Researcher: An arginine sits among aromatic side chains on the strands of our target, single-stranded DNA-binding protein from Mycobacteriaceae. Facing it is a 63-residue minibinder.

Target: MFETPITVVGNIVTNPFRQRVGDQEVIRFRMASNSRRRTPDGGWEPGNSLFVSVSCWGKLVTGVGASLGKGDAVIVVGQVYTSEYDDREGVRRSSVEVRATAVGPDLNRCVARIETLRQTGAPGAADAPEAAETDADADTDVPSDELGDTADPEALPLSA

Starting binder: GYEIVLERGKYVVKKYPENPLLRSIYEEALPAAESGSPDDLAWAEHLAREFVEEYIKYIRERQ

Predicted structure:
Amino acid sequence: MFETPITVVGNIVTNPFRQRVGDQEVIRFRMASNSRRRTPDGGWEPGNSLFVSVSCWGKLVTGVGASLGKGDAVIVVGQVYTSEYDDREGVRRSSVEVRATAVGPDLNRCVARIETLRQTGAPGAADAPEAAETDADADTDVPSDELGDTADPEALPLSA
Amino acid sequence: GYEIVLERGKYVVKKYPENPLLRSIYEEALPAAESGSPDDLAWAEHLAREFVEEYIKYIRERQ
């Protein structure tokens, strides 16, 4: 099974929303990427827009929750997929979703101070087996990112 | 613009969001609300709140 990598540059347009899913936490937000295009006279005009839902698991929950908010200029790296449904009128609709592997401020558009994540004295239940990428399969490189690690998305691989 | 539909023999005016951001929030919220999953419902409620905030801004900007 293939996962599609994507890099999206734009702005957070809804407040990051933290929720607990099983033993894990996720932060979700909408993100907009608006292009510009050059006019024939050398000026600029609005181009295309892309709106995506971004989900952040694991260590990203801490970093995004502490560092980023609505309006912030960000770069998101992750895997993209389409979620589809039919609306009440029977019209097929879709939503572009990105499961983030990295999120950062777009320093061409802001300044930031970096605080390194550090382990506090009580690691969570799932942090031990945060896998090497190859087995994040997990297969999810392969689909087993859904494995979501059975427990905590903030898994640190203490044993790994 | 406005959308006019016929319901139960009456014309009813529904406002469809023309703003791309409002539309995108609405279109993400709707399936989450209809999913039946508590996690999706929580997401939908969050998006509904975000929709209201953005709608107020949209109204103010159009005057």
């Amino acid at each position: 099974m293939f996962e599609t990598p994507i890099t999206v540059v734009g702005n957070i347009v809804t407040n990051p929303f933290r929720q607990r899913v099983g033993d894990q936490e996720v932060i979700r937000f909408r993100m907009a990427s608006n292009s510009r295009r050059r006019t024939p006279d050398g000026g600029w005009e609005p181009g295309n827009s892309l709106f995506v839902s971004v989900s952040c698991w694991g260590k990203l929950v801490t970093g995004v929750g502490a560092s980023l908010g609505k309006g912030d200029a960000v770069i998101v790296v992750g895997q993209v997929y389409t979620s589809e449904y039919d609306d009440r009128e029977g019209v097929r609709r879709s939503s572009v979703e990105v499961r983030a592997t990295a999120v950062g401020p777009d320093l061409n558009r802001c300044v930031a101070r970096i605080e390194t994540l550090r382990q506090t004295g009580a690691p969570g239940a799932a942090d031990a087996p945060e896998a090497a990428e190859t087995d994040a399969d997990a297969d999810t490189d392969v689909p087993s990112d859904e494995l979501g690690d059975t427990a905590d998305p903030e898994a640190l691989p203490l044993s790994a | 613009g406005y959308e006019i539909v016929l319901e139960r023999g009456k014309y009813v005016v529904k406002k469809y969001p023309e703003n791309p951001l409002l539309r995108s929030i609405y279109e993400e919220a709707l399936p989450a609300a209809e999913s039946g999953s508590p996690d999706d419902l929580a997401w939908a409620e969050h998006l509904a709140r975000e929709f209201v905030e953005e709608y107020i801004k949209y109204i103010r900007e159009r005057q």

Modeller: All structures and binding outcomes here are computed predictions, not measurements. Each step edits the reference, meaning the best binder so far, and only improvements carry forward.

Researcher: Do E28→L, D39→M and K57→E make this a better binder?

Modeller: No, a far worse one is predicted, with no reliable pose. On helix 2, binder E28 forms a salt bridge with that arginine, target R30, and hydrogen-bonds to target S53 and S95. Leucine can do neither, though the helix 3 edits, beside target V21 and K70, may share the blame.

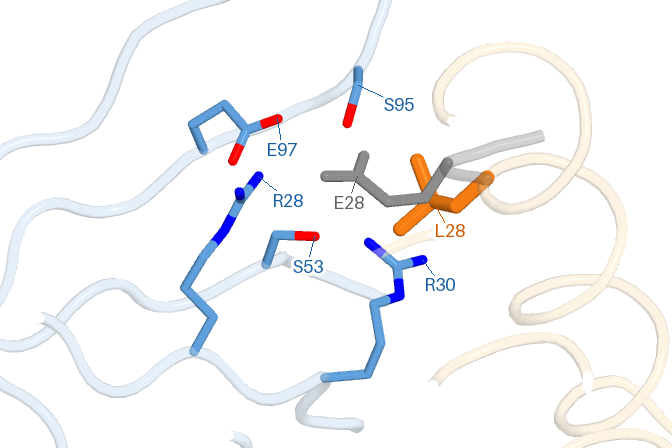
E28→L near target R30, S53 and S95, with the old side chain gray, the new one orange and target residues blue. Dashes in these pictures mark polar contacts in a single prediction; some don't hold up in repeat predictions, and the text doesn't count them.

Researcher: Do P20→F, E34→L and D40→N help or hurt?

Modeller: They hurt predicted binding. Binder F20 still meets target F51, and L34 gains packing against target Y85 and D87. But neutral N40 trades a salt bridge with target R28 for a hydrogen bond, which may outweigh that gain.

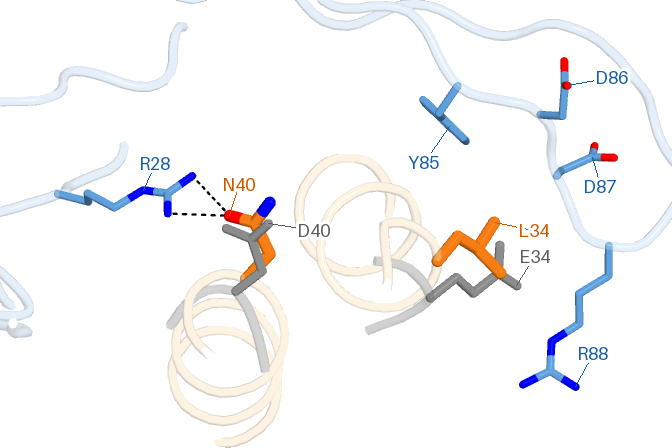
E34→L and D40→N with target R28, Y85 and D87.

Researcher: Should E28→D alone be avoided?

Modeller: Here, yes: predicted binding drops sharply, and no dependable pose emerges. Aspartate keeps the charge but is one carbon shorter, so it may reach target R30, S53 and S95 less easily in this design.

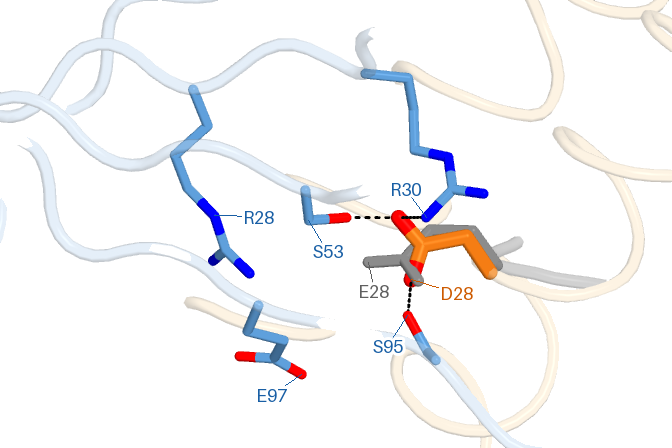
E28→D with target R30, S53 and S95.

Researcher: Does E28→D with D39→I improve recognition of the target?

Modeller: No, predicted recognition worsens. Yet binder D28 keeps glutamate's contacts, and I39 retains the backbone hydrogen bond to target Q19 and packing against target V21. The contacts don't explain the decline.

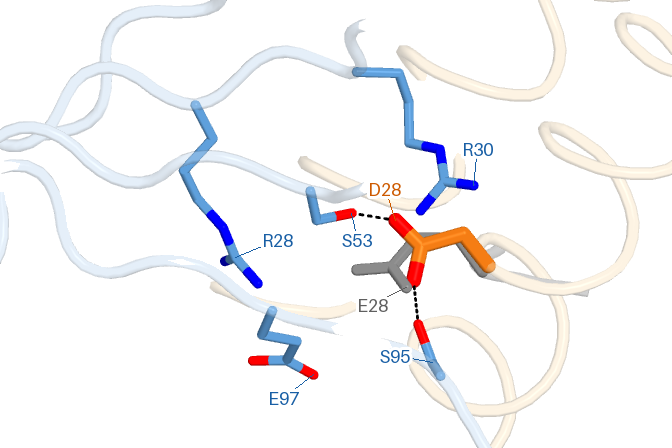
E28→D with target R30, S53, S95 and E97.

Researcher: Does E3→K make a better binder?

Modeller: No, it is predicted to be about the same. Neither side chain at this helix 1 position touches the target consistently, which probably makes the charge reversal harmless.

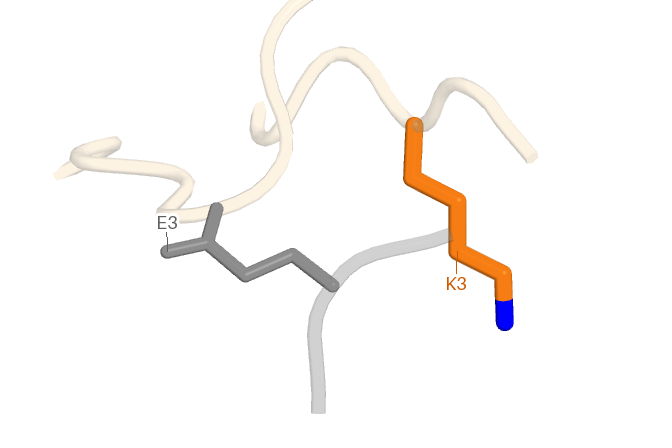
E3→K, with the old binder laid onto the new pose and no target residue close enough to draw.

Researcher: Do E27→Y and P31→Q help or hurt?

Modeller: They help, by prediction, and both enter the reference. On helix 2, Q31 keeps proline's contact with target Y85 and adds packing against target S95, while its amide hydrogen-bonds to the backbone of target S83. Binder position 27 goes from grazing target Y85 to grazing target R93. The pose shifts, bringing binder E34 against Y85. The new hydrogen bond is a plausible cause, but neither edit is tested alone.

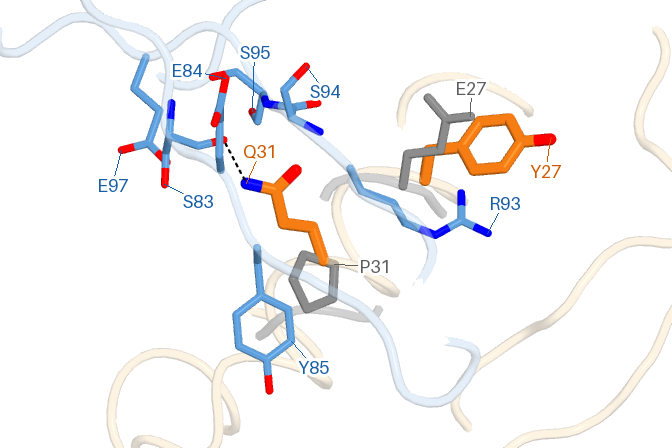
P31→Q and E27→Y with target S83, Y85, R93 and S95.

Researcher: Should P20→E be avoided?

Modeller: Not necessarily; it is predicted to be neutral. Glutamate still rests against target F51 and adds a hydrogen bond to target S49. As the pose moves, binder Y27 gains hydrogen bonds to target Y85 and R93, while binder E34 loses target Y85 and R88. These changes may cancel.

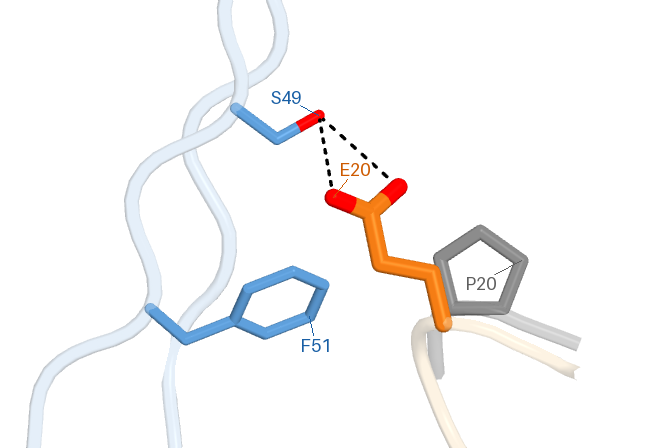
P20→E with target S49 and F51.

Researcher: Do E28→D, E34→D and E50→L improve recognition?

Modeller: No, predicted recognition worsens greatly, leaving the pose uncertain. On helix 3, binder E50 hydrogen-bonds to the side chain and backbone of target N15 and pairs with target K70. Leucine cannot make those bonds, and the other edits shorten the acids facing target R30 and R88.

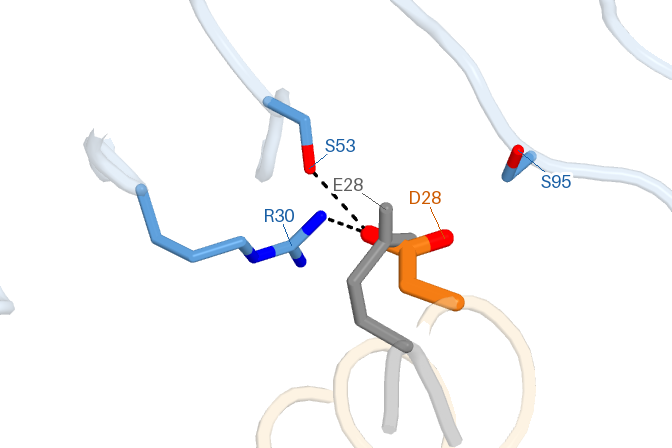
E28→D with target R30, S53 and S95.

Researcher: Do I4→R, E28→D and D39→E make a better binder?

Modeller: Yes, the prediction improves, and all three join the reference. Binder R4 has no stable target contact, and E39 keeps target Q19 and V21. D28 holds target R30, S53 and S95 while no longer sitting near the like charge of target E97. In the shifted pose, binder K10 pairs with target E89, Y27 hydrogen-bonds to target Y85 and R93, and K57 leaves target K70, though some packing is lost. Reduced repulsion may help, and aspartate's effect seems to depend on the surrounding design.

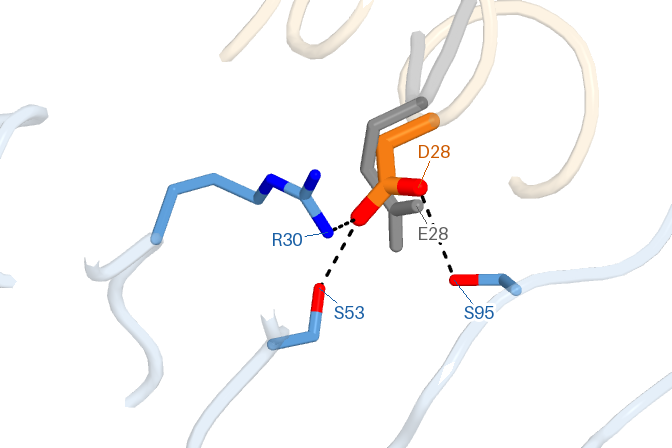
E28→D with target R30, S53 and S95.

Researcher: Does S24→Y help or hurt?

Modeller: It hurts predicted binding badly. This helix 2 serine hydrogen-bonds to target R30 and lies against target F51. Tyrosine keeps only the packing, the pose moves, and binder E54 loses its salt bridge to target K70. The ring is probably too bulky here.

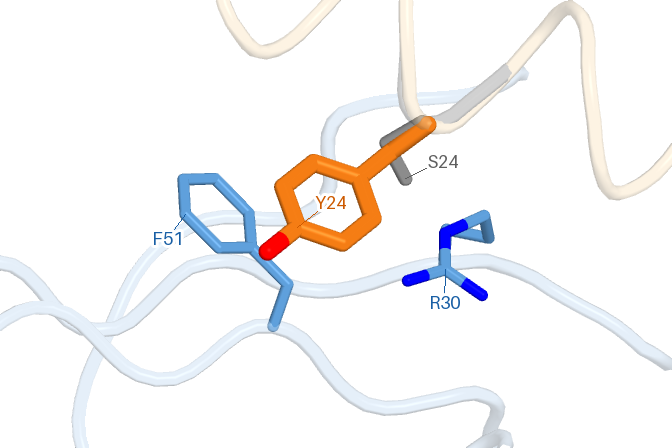
S24→Y with target R30 and F51, the old binder laid onto the new pose.

Researcher: Should E54→K be avoided?

Modeller: Yes, predicted binding drops. The lysine, on helix 3, touches target V13 and hydrogen-bonds to its backbone, but replaces a salt bridge to target K70 with a like charge. That repulsion likely matters, and the shifted pose also separates binder K10 from target E89.

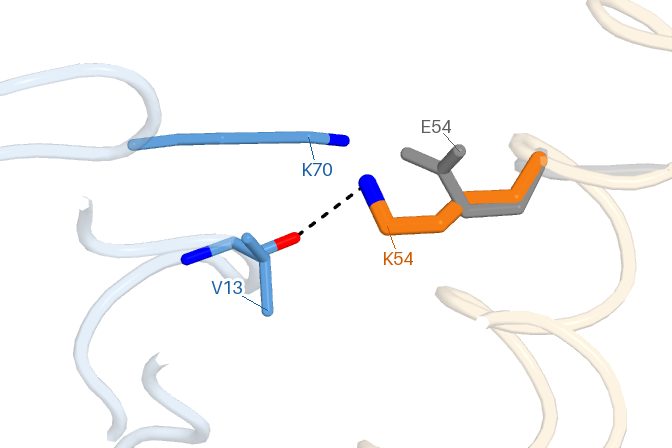
E54→K with target V13 and K70, the old binder laid onto the new pose.

Researcher: Do D40→Y and E50→D improve recognition?

Modeller: No, modelled recognition is far worse. Binder Y40 lies against target R28 without the former charge pairing, and the shorter D50 keeps its bonds to target N15 but loses target K70. Binder E39 picks up R28 as the pose shifts, apparently too little to replace both salt bridges.

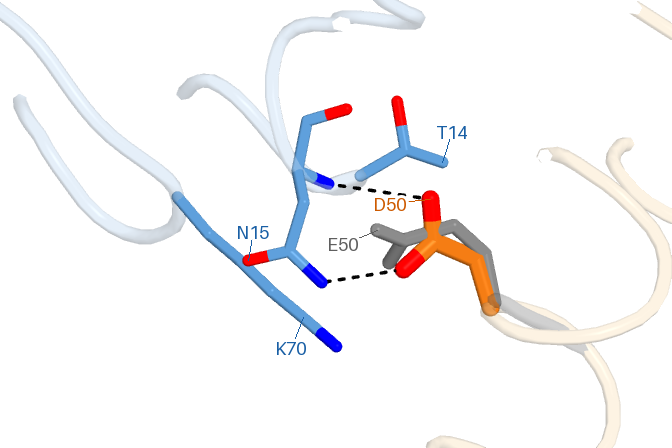
E50→D with target T14, N15 and K70, the old binder laid onto the new pose.

Researcher: Do D40→V and E53→K make a better binder?

Modeller: No, a much worse one is predicted. Valine loses target R28, and binder K53 leaves target K70 for target D141 and V142 in an altered pose. Even with a new salt bridge to D141, helix 3 seems to need its acids.

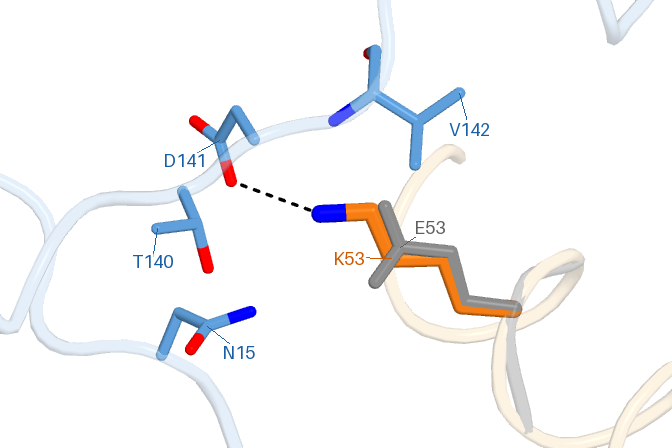
E53→K with target D141 and V142, the old binder laid onto the new pose.

Researcher: Do L21→R and H46→K help or hurt?

Modeller: They hurt severely in the prediction, and the binder cannot be placed reliably. Binder L21 covers the nonpolar target V13 and F51, an awkward site for a charge. Binder H46 rests against target F17 and hydrogen-bonds to the backbone of target N15, a fit that flexible lysine may not reproduce. Either edit could be responsible.

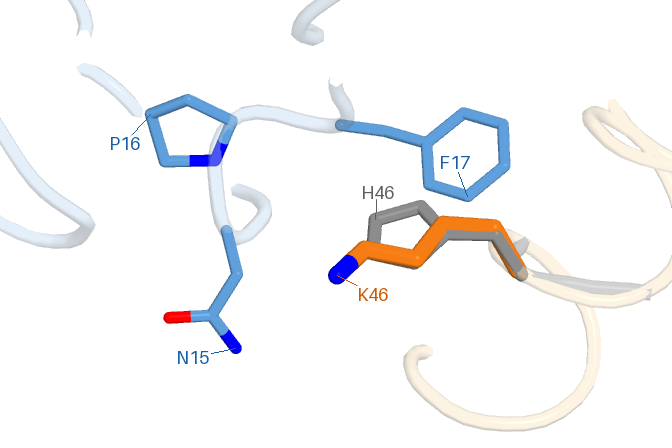
H46→K with target N15, P16 and F17, the variant laid onto the earlier pose.

Researcher: Should L30→E be avoided?

Modeller: No, it boosts predicted binding and enters the reference. The helix 2 leucine only brushes target Y85 and D87. Glutamate packs against both and target R88, hydrogen-bonding to Y85 and the R88 backbone, while binder E3 gains a salt bridge to R88. These bonds apparently outweigh the nearby negative charge of D87.

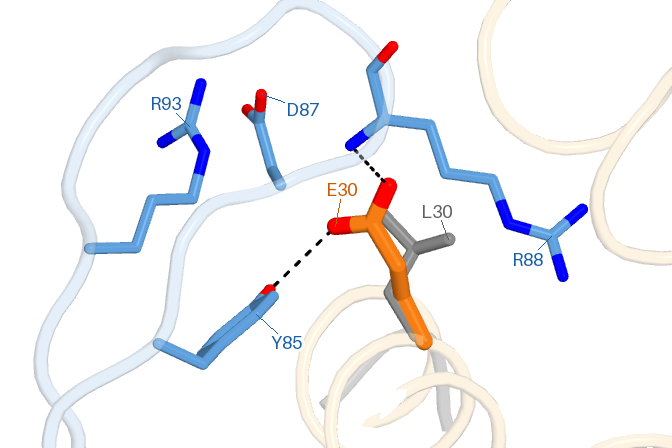
L30→E with target Y85, D87 and R88.

Researcher: Do S24→F, D28→S and E50→N improve recognition?

Modeller: No, computed recognition falls steeply. Binder F24 adds packing but loses serine's hydrogen bond to target R30. S28 swaps its salt bridge with R30 for a hydrogen bond, and N50 keeps target N15 but loses target K70. The pose shifts, taking binder L21 off target F51. Bulk at binder position 24 is again a suspect.

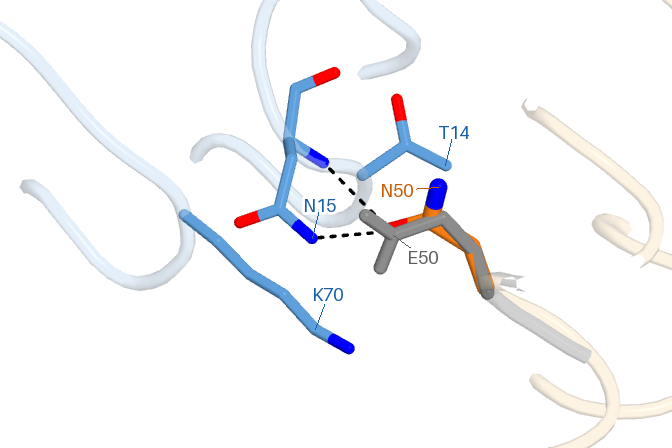
E50→N with target T14, N15 and K70, the old binder laid onto the new pose.

Researcher: Do Q31→M and E50→K make a better binder?

Modeller: No, a far worse one is expected, with no trustworthy pose. Methionine lacks the amide that bonds binder Q31 to target S83 and S95, and lysine would put a positive charge by target K70. Their effects can't be separated.

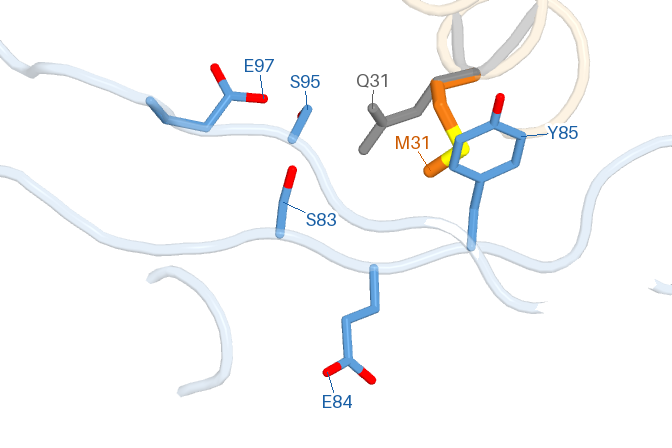
Q31→M with target S83, Y85 and S95, the variant laid onto the earlier pose.

Researcher: Do L21→A, D28→S and E34→A help or hurt?

Modeller: Neither; predicted binding is about the same. Binder A21 only skims target V13 and F51, S28 holds target R30 by a hydrogen bond instead of a salt bridge, and A34 loses target R88. New contacts may compensate: binder L6 with target R88, I25 with target V13, and Q31 with target E97.

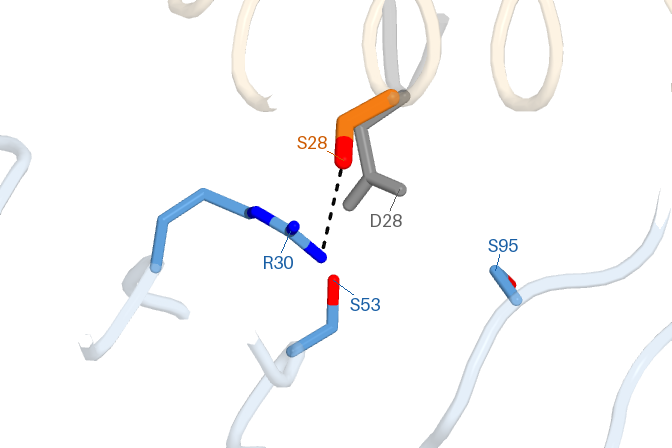
D28→S with target R30, S53 and S95.

Researcher: Which design is best overall?

Modeller: The reference carrying I4→R, E27→Y, E28→D, L30→E, P31→Q and D39→E. It is predicted to bind far better than the start, with a confidently modelled interface.

Final binder: GYERVLERGKYVVKKYPENPLLRSIYYDAEQAAESGSPEDLAWAEHLAREFVEEYIKYIRERQ

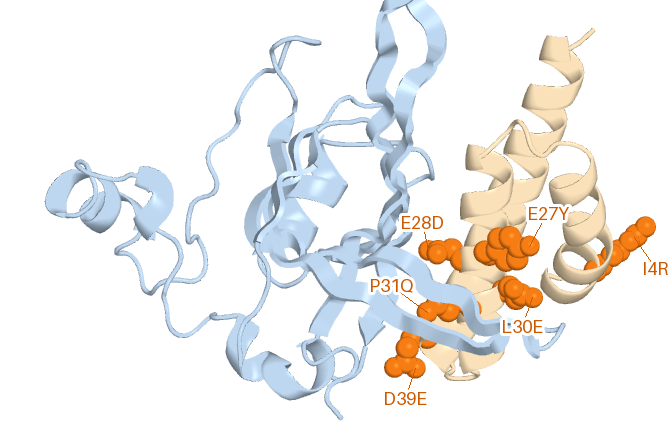
The final complex, with the target pale blue, the binder pale orange and side chains that differ from the start as orange spheres.

Researcher: What does this target want from a binder?

Modeller: The predictions favor acids along helix 3: D40 facing target R28, and E50, E53 and E54 around target K70, with E50 also bonding to target N15. Binder A42, W43 and H46 cover target F17, though none is tested alone.

On helix 2, they favor a small, polar S24 beside target R30 and F51, and hydrogen-bonding E30 and Q31 toward target S83, Y85 and R88. Binder position 28 seems to want a polar partner for R30, with glutamate, aspartate or serine serving depending on context.

They disfavor aromatic bulk at binder position 24 and lysine at 54. From combined edits, and so less certainly, they also warn against losing the other acids facing target R28 and K70, shortening binder E50, or putting positive charges at binder positions 21 and 46.